Design review of a minibinder against a DUF5667 domain-containing protein

The target, possibly a single domain of the full protein: MSSQLKFYNSPKVSERKFYIGERILPDHVFYPLLMIADKIILKVSTGNRKIYVKIRLADDRLYSAEMLLEKNQEGLALSTMTKSQKYLITAAQDFLGSSTKSDLVRKDLLIALEDNMTELEKCQKEFKNIDANPINDLLIESSVLIGQIKD

The 90-residue starting binder: QFNFDLNNMDDLARNFGGFVLAKIVADYLLENGDEDDFEMFGSKEEIIEWRDFGIKMAREIWDKLSPEQRKKVIARIKSPEKKKELLALL

Computed backbone of the complex, before any changes:
Amino acid sequence: MSSQLKFYNSPKVSERKFYIGERILPDHVFYPLLMIADKIILKVSTGNRKIYVKIRLADDRLYSAEMLLEKNQEGLALSTMTKSQKYLITAAQDFLGSSTKSDLVRKDLLIALEDNMTELEKCQKEFKNIDANPINDLLIESSVLIGQIKD
Amino acid sequence: QFNFDLNNMDDLARNFGGFVLAKIVADYLLENGDEDDFEMFGSKEEIIEWRDFGIKMAREIWDKLSPEQRKKVIARIKSPEKKKELLALL
Repeated sequence: MSSQLKFYNSPKVSERKFYIGERILPDHVFYPLLMIADKIILKVSTGNRKIYVKIRLADDRLYSAEMLLEKNQEGLALSTMTKSQKYLITAAQDFLGSSTKSDLVRKDLLIALEDNMTELEKCQKEFKNIDANPINDLLIESSVLIGQIKD
Repeated sequence: QFNFDLNNMDDLARNFGGFVLAKIVADYLLENGDEDDFEMFGSKEEIIEWRDFGIKMAREIWDKLSPEQRKKVIARIKSPEKKKELLALL
């Protein structure tokens, strides 16, 4: 069915790790607390602020995915890369649905989309054991949205 | 795994607080969560397991704390209701 799309959606508690003095990554036992905090921040954010929050969250997820690849956690890295680009896709949709389109926000969002796509393409080459091709659908969707934002 | 530096009060309080917070947040999600919250963990059962792990770790840390350290940790809890609920747990 859609098991491939949810391959490394969320680690089980028994698979999570506890470590101290390092960035809390998606494999950490405390990571769900961070995800809930992000959900709350997004819920209370509106308009252009929400777009910029999503840009920051996308960057944070991308950095975390790169660190997960260094730890050879490819499944979780792929899931985290997906979440990164989805934040930008939804930010683009928010921009396109806005009644007032700021030129500054348009410029910042286009840069964020293009930079994140470039980094995701680089990250895809780092995968040795699992297929990172599901990212390609997100890249295609993002390219369409970039065209729409430029108009 | 949780061999804390007993001279680093900030790390000790942060990690103890994290396990306690996991229990508090898990209880909230089990009562009020939506399907996105459940899928974040994979299932409701995983939220329960996360809560139980947090309880276990909080108790193990608490047992290793001196009376002075326990006082400092409790002082970092701002909510009187969460403090009372937590102390009933321990």

The site combined a hydrophobic surface (target Val13, Phe18, Ile20, Val29, Phe30, Pro32, Leu33, Met35 and Ile36) with polar and charged residues, including Ser10, Lys12, Arg16, Lys17, Lys39 and Lys83. The binder met it with three helices and their adjoining loops. However plausible they seem, all structures and binding effects here were computed, not measured. Each round mutated the reference, meaning the best design so far.

Round 1. The W50Y/Q69T variant's predicted affinity for the target increased. In binder helix 3, Trp50 had lain against target Val13, Pro32 and Leu33 and hydrogen-bonded to the Val29 backbone. Tyr50 kept that bond and traded Leu33 for Val29, while binder Phe2 and Phe19 also reached target Val29. The smaller ring may have let the surfaces settle together. Binder position 69, in helix 4, made no lasting contact either way, but neither mutation was tested alone. Both were carried into the new reference.

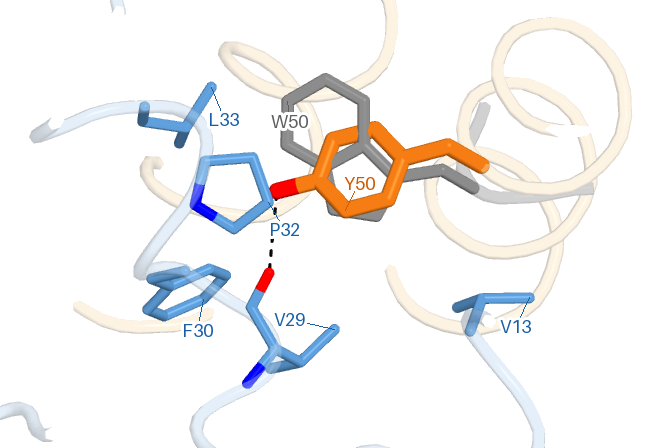
W50Y near target Val13, Val29, Pro32 and Leu33, with the old side chain gray, the new one orange and target residues blue. These views use one predicted model apiece and draw its polar contacts as dashes; only those that persist from model to model count as bonds in the text.

Round 2. When V25W and D36F were introduced, predicted binding declined sharply. In binder helix 1, Val25 had touched target Leu33 and Ile36, and tryptophan extended this to Ile40. In helix 2, Asp36 had grazed target Lys39, whereas phenylalanine found no stable partner. Binder Asp34 also lost its salt bridge to that lysine, suggesting that the acidic cluster had been disturbed. The reference was kept.

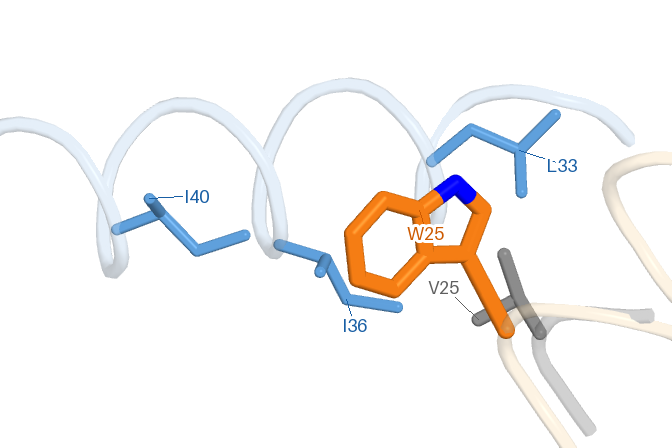
V25W beside target Leu33, Ile36 and Ile40.

Round 3. For the N15I/D36F variant, the interface was predicted to bind far worse. Binder position 15, in helix 1, rested against target Phe18 as either residue, and Phe36 again lacked a partner. The binder shifted, and both its Asp34 and Asp37 lost their salt bridges to target Lys39. Removing a nearby negative charge was a plausible cause, and the pair was dropped.

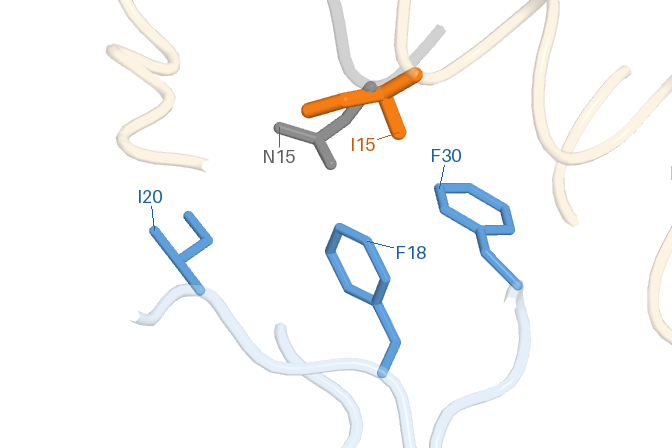
N15I near target Phe18, Ile20 and Phe30.

Round 4. The V25W/G42K variant's predicted affinity decreased. Binder Trp25 again reached target Ile40, but binder Leu21 and Ala22 lost target Leu33, as though the bulky ring propped helix 1 away. In the loop after helix 2, Lys42 touched target Tyr8 where glycine had made no lasting contact. Binder Glu39 also gained a salt bridge to target Lys83, yet the reference stood.

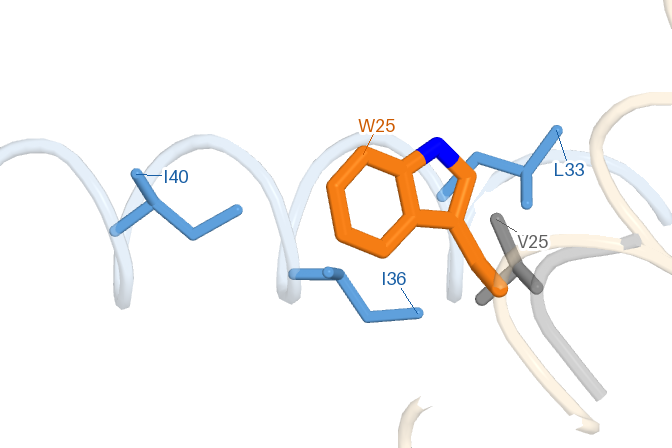
V25W with target Leu33, Ile36 and Ile40.

Round 5. With E39D and F41K introduced, predicted binding fell steeply, and the binder could not be placed reliably. Its Glu39, in helix 2, had only brushed target Lys6 and Ser10, while its loop residue Phe41 had covered target Pro32. Lysine would be a poor substitute for an aromatic ring against proline, although the shortened acid may also have contributed. Neither was retained.

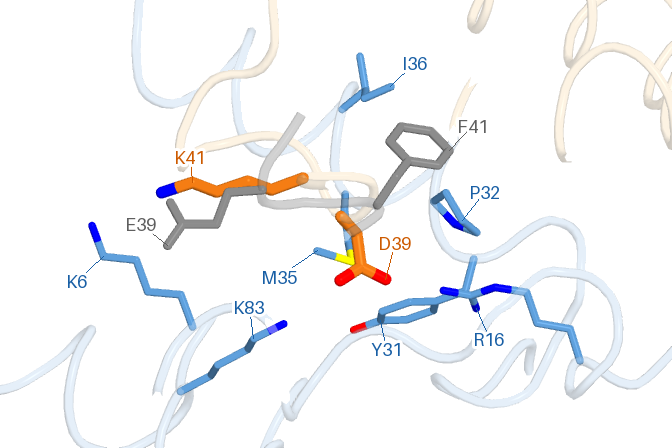
E39D and F41K, laid onto the earlier design's pose, near target Lys6, Pro32, Met35 and Lys83.

Round 6. For Q1S with L29R, the modelled interface was far weaker, with no dependable binding arrangement. The binder's terminal Gln1 had made only glancing contact with target Arg16 and Lys17, whereas its Leu29, in helix 1, had sat against target Ile36. Putting a charge into that hydrophobic contact seemed the likelier problem. The reference remained.

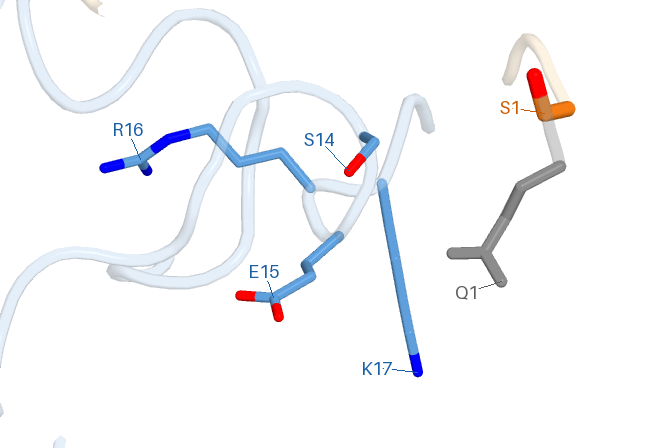
Q1S, laid onto the earlier design's pose, near target Glu15, Arg16 and Lys17.

Round 7. The N15H/E46S variant's computed affinity decreased. Binder His15 kept target Phe18 and added Ile20, while Ser46, in helix 3, lost the contact glutamate had made with target Lys12. Giving up a long acidic side chain beside a lysine may have outweighed the added packing. The variant was set aside.

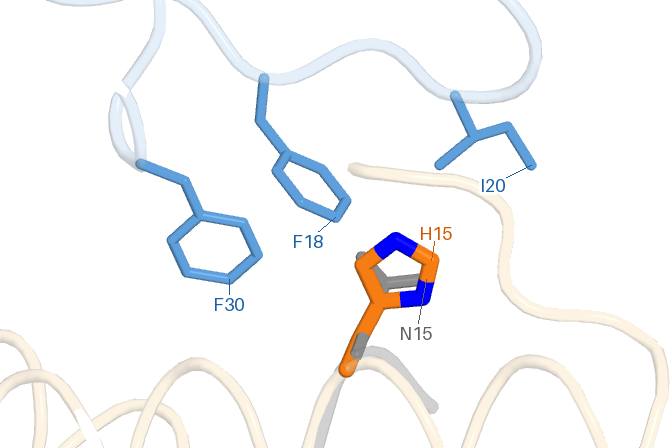
N15H beside target Phe18, Ile20 and Phe30.

Round 8. When N15I and G42K were introduced together, predicted binding improved. Binder Ile15 offered target Phe18 a fully nonpolar partner in place of an amide, and Lys42 just reached target Ser10. Binder Met40 gained target Pro32, while binder Ala22 lost target Leu33. These small changes did not show which mutation helped, but they suggested that D36F and V25W had been the liabilities in rounds 3 and 4. This variant became the reference, carrying W50Y and Q69T with it.

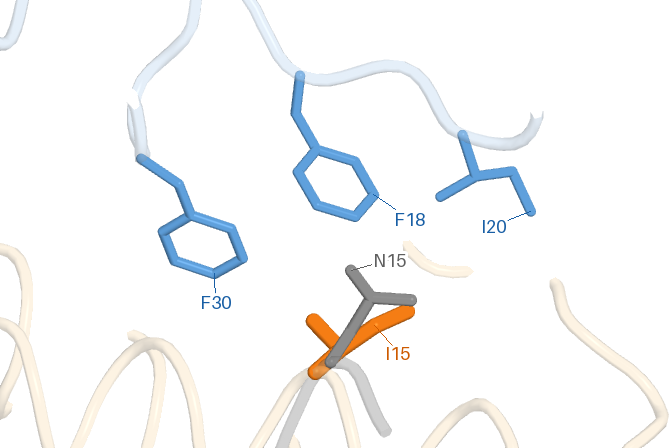
N15I with target Phe18, Ile20 and Phe30.

Round 9. For the G18L/E39D variant, the interface was expected to bind much worse. In the new reference, binder Glu39 lay along target Met35 and formed a salt bridge with Lys83; the shorter aspartate kept only a packing contact with Lys83. In binder helix 1, Gly18 had skimmed target Phe30 and Leu33, and leucine pressed against Phe30. The binder moved, its Phe2 leaving target Lys17 and Val29 for Gly21, Ile24 and Phe30. Crowding, the lost salt bridge or both could have been responsible. The reference was unchanged.

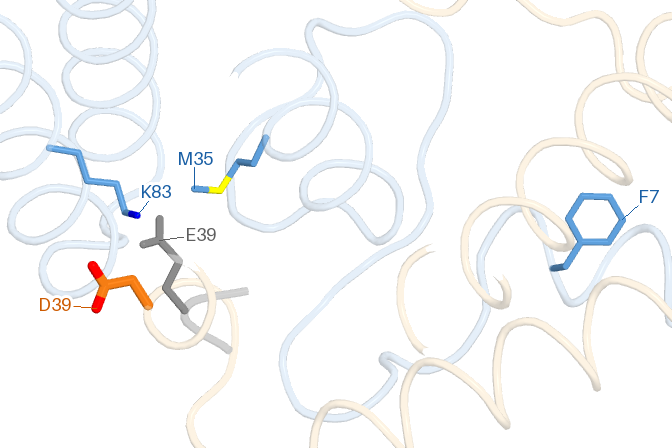
E39D near target Phe7, Met35 and Lys83.

Round 10. The E46D/F53N variant's predicted affinity dropped greatly. In binder helix 3, Phe53 had spanned target Val13 and Val29, but asparagine reached only Val13. Binder position 46 exchanged a faint contact with target Lys12 for one with Val13. The binder shifted and its Phe2 also left target Val29, so the small polar replacement probably undermined packing around that valine. Both mutations were discarded.

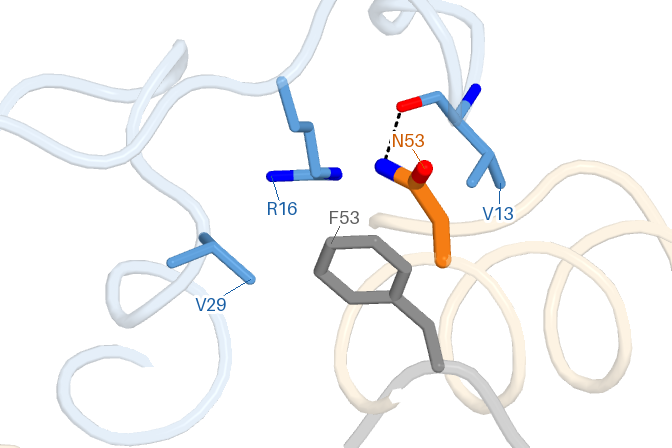
F53N near target Val13, Arg16 and Val29.

Round 11. When V25W and D36F were introduced into the current reference, predicted binding declined, though less steeply than in round 2. Binder Trp25 added target Ala37 and Ile40 to valine's contacts, and Phe36 now met target Ile40 and Lys43. Binder Glu35 and Glu39 formed salt bridges with target Lys43 and Lys39, respectively, while binder Asp37 lost its bridge to Lys39. With so much gained, the contacts did not readily explain the decline. The reference stayed.

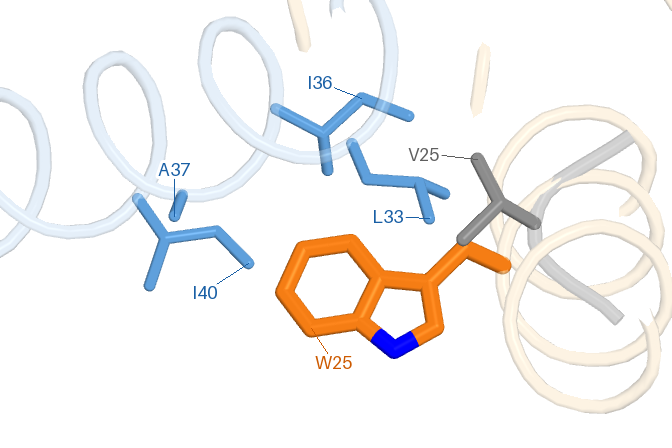
V25W among target Leu33, Ile36, Ala37 and Ile40.

Round 12. For D36F with F53N, the modelled interface bound far worse. Binder Phe36 had no lasting partner, and Asn53 again lost target Val29. The binder moved much as in round 10, with its Phe2 leaving target Lys17 and Val29, and its Leu29 also came off target Ile36. The repeated pattern pointed toward F53N, although D36F had accompanied losses too. Neither was carried forward.

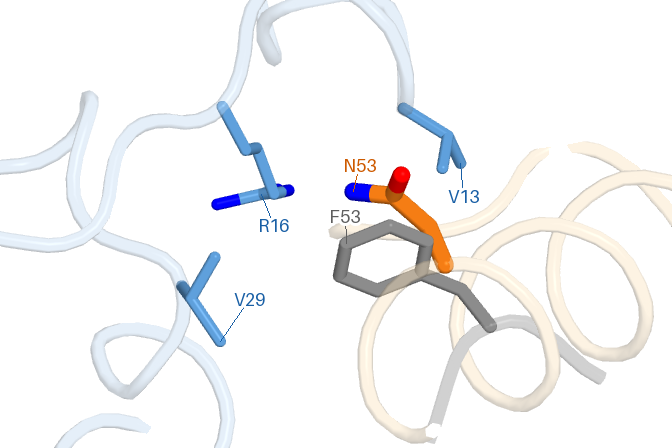
F53N beside target Val13, Arg16 and Val29.

Round 13. The F2V/M40R variant's predicted affinity fell drastically, and no credible placement emerged. In the binder's N-terminal loop, Phe2 had contacted target Arg16, Lys17, Phe18 and Val29. In helix 2, Met40 had nestled against target Pro32, Met35 and Ile36, with a backbone hydrogen bond to Ser10. Valine probably lacked the reach for the first role, and arginine brought charge into the second. The reference was retained.

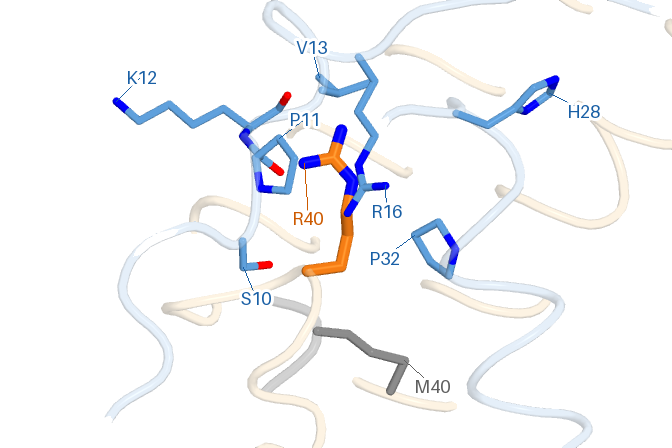
M40R, laid onto the earlier design's pose, near target Ser10, Lys12, Val13 and Pro32.

Round 14. When F2K and V25I were introduced, predicted binding weakened. Binder Ile25 preserved valine's contacts with target Leu33 and Ile36, but Lys2 held none of phenylalanine's, and binder Phe4 slid from target Phe18 to Ile20. Losing the ring, and perhaps repulsion from target Arg16 and Lys17, seemed the likelier cause. The pair was not kept.

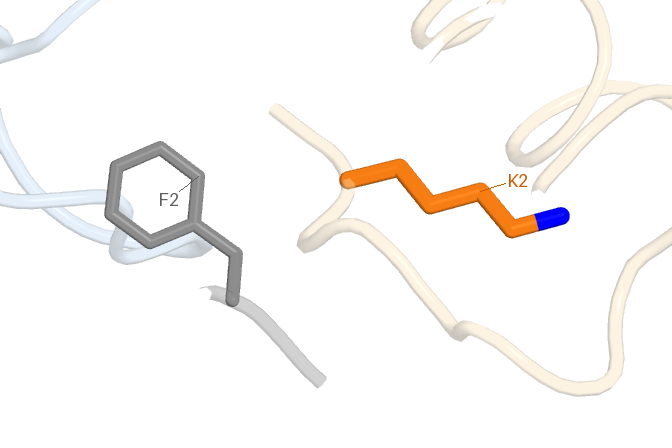
F2K, with the old binder laid onto the new pose and no target residue close enough to be drawn.

Round 15. For the L21E/E46A variant, the interface was predicted to be far poorer, and the binder's position became uncertain. Its Leu21, in helix 1, had lain against target Leu33, while its Glu46 had only grazed target Lys12. A carboxylate facing leucine was probably costly, though every replacement of Glu46 had come in a weaker variant. The reference stood.

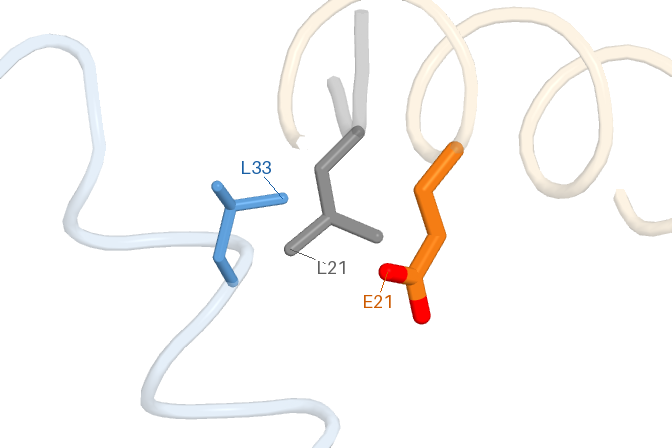
L21E, laid onto the earlier design's pose, beside target Leu33.

The best design overall was that of round 8, carrying N15I, G42K, W50Y and Q69T. It was predicted to bind far better than the start, with a confidently modelled interface.

Its sequence: QFNFDLNNMDDLARIFGGFVLAKIVADYLLENGDEDDFEMFKSKEEIIEYRDFGIKMAREIWDKLSPETRKKVIARIKSPEKKKELLALL

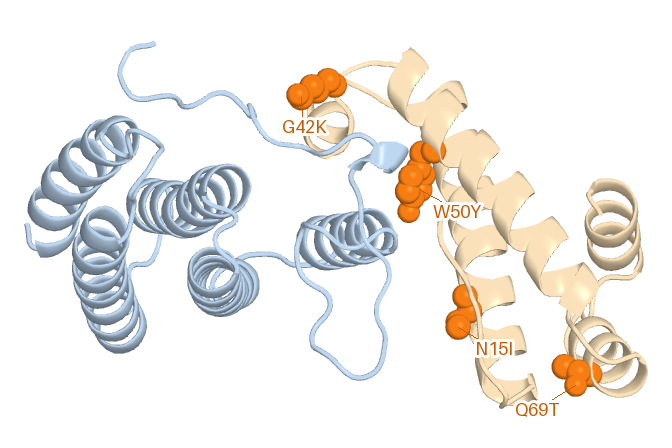
The final complex, with the target pale blue, the binder pale orange and side chains that differ from the start as orange spheres.

The predictions favored a continuous hydrophobic face with acids along its edge. Binder Phe2, Phe4 and Ile15 surrounded target Phe18, while binder Phe19, Tyr50 and Phe53 converged on target Val29, the tyrosine also hydrogen-bonding to its backbone. Binder Leu21, Val25, Leu29, Met40 and Phe41 supplied nonpolar cover for target Pro32, Leu33, Met35 and Ile36. Binder Asp34 and Asp37 paired with target Lys39, and the longer Glu39 reached target Lys83.

Because mutations came in pairs, the cautions remained inferences. The predictions disfavored charge at binder positions 21, 29, 40 and 41, loss of the rings at 2 and 53, extra bulk at 18 and 25, phenylalanine in place of Asp36, and shorter side chains at 39 and 46. They favored a close fit to the existing site over reaching for additional contacts.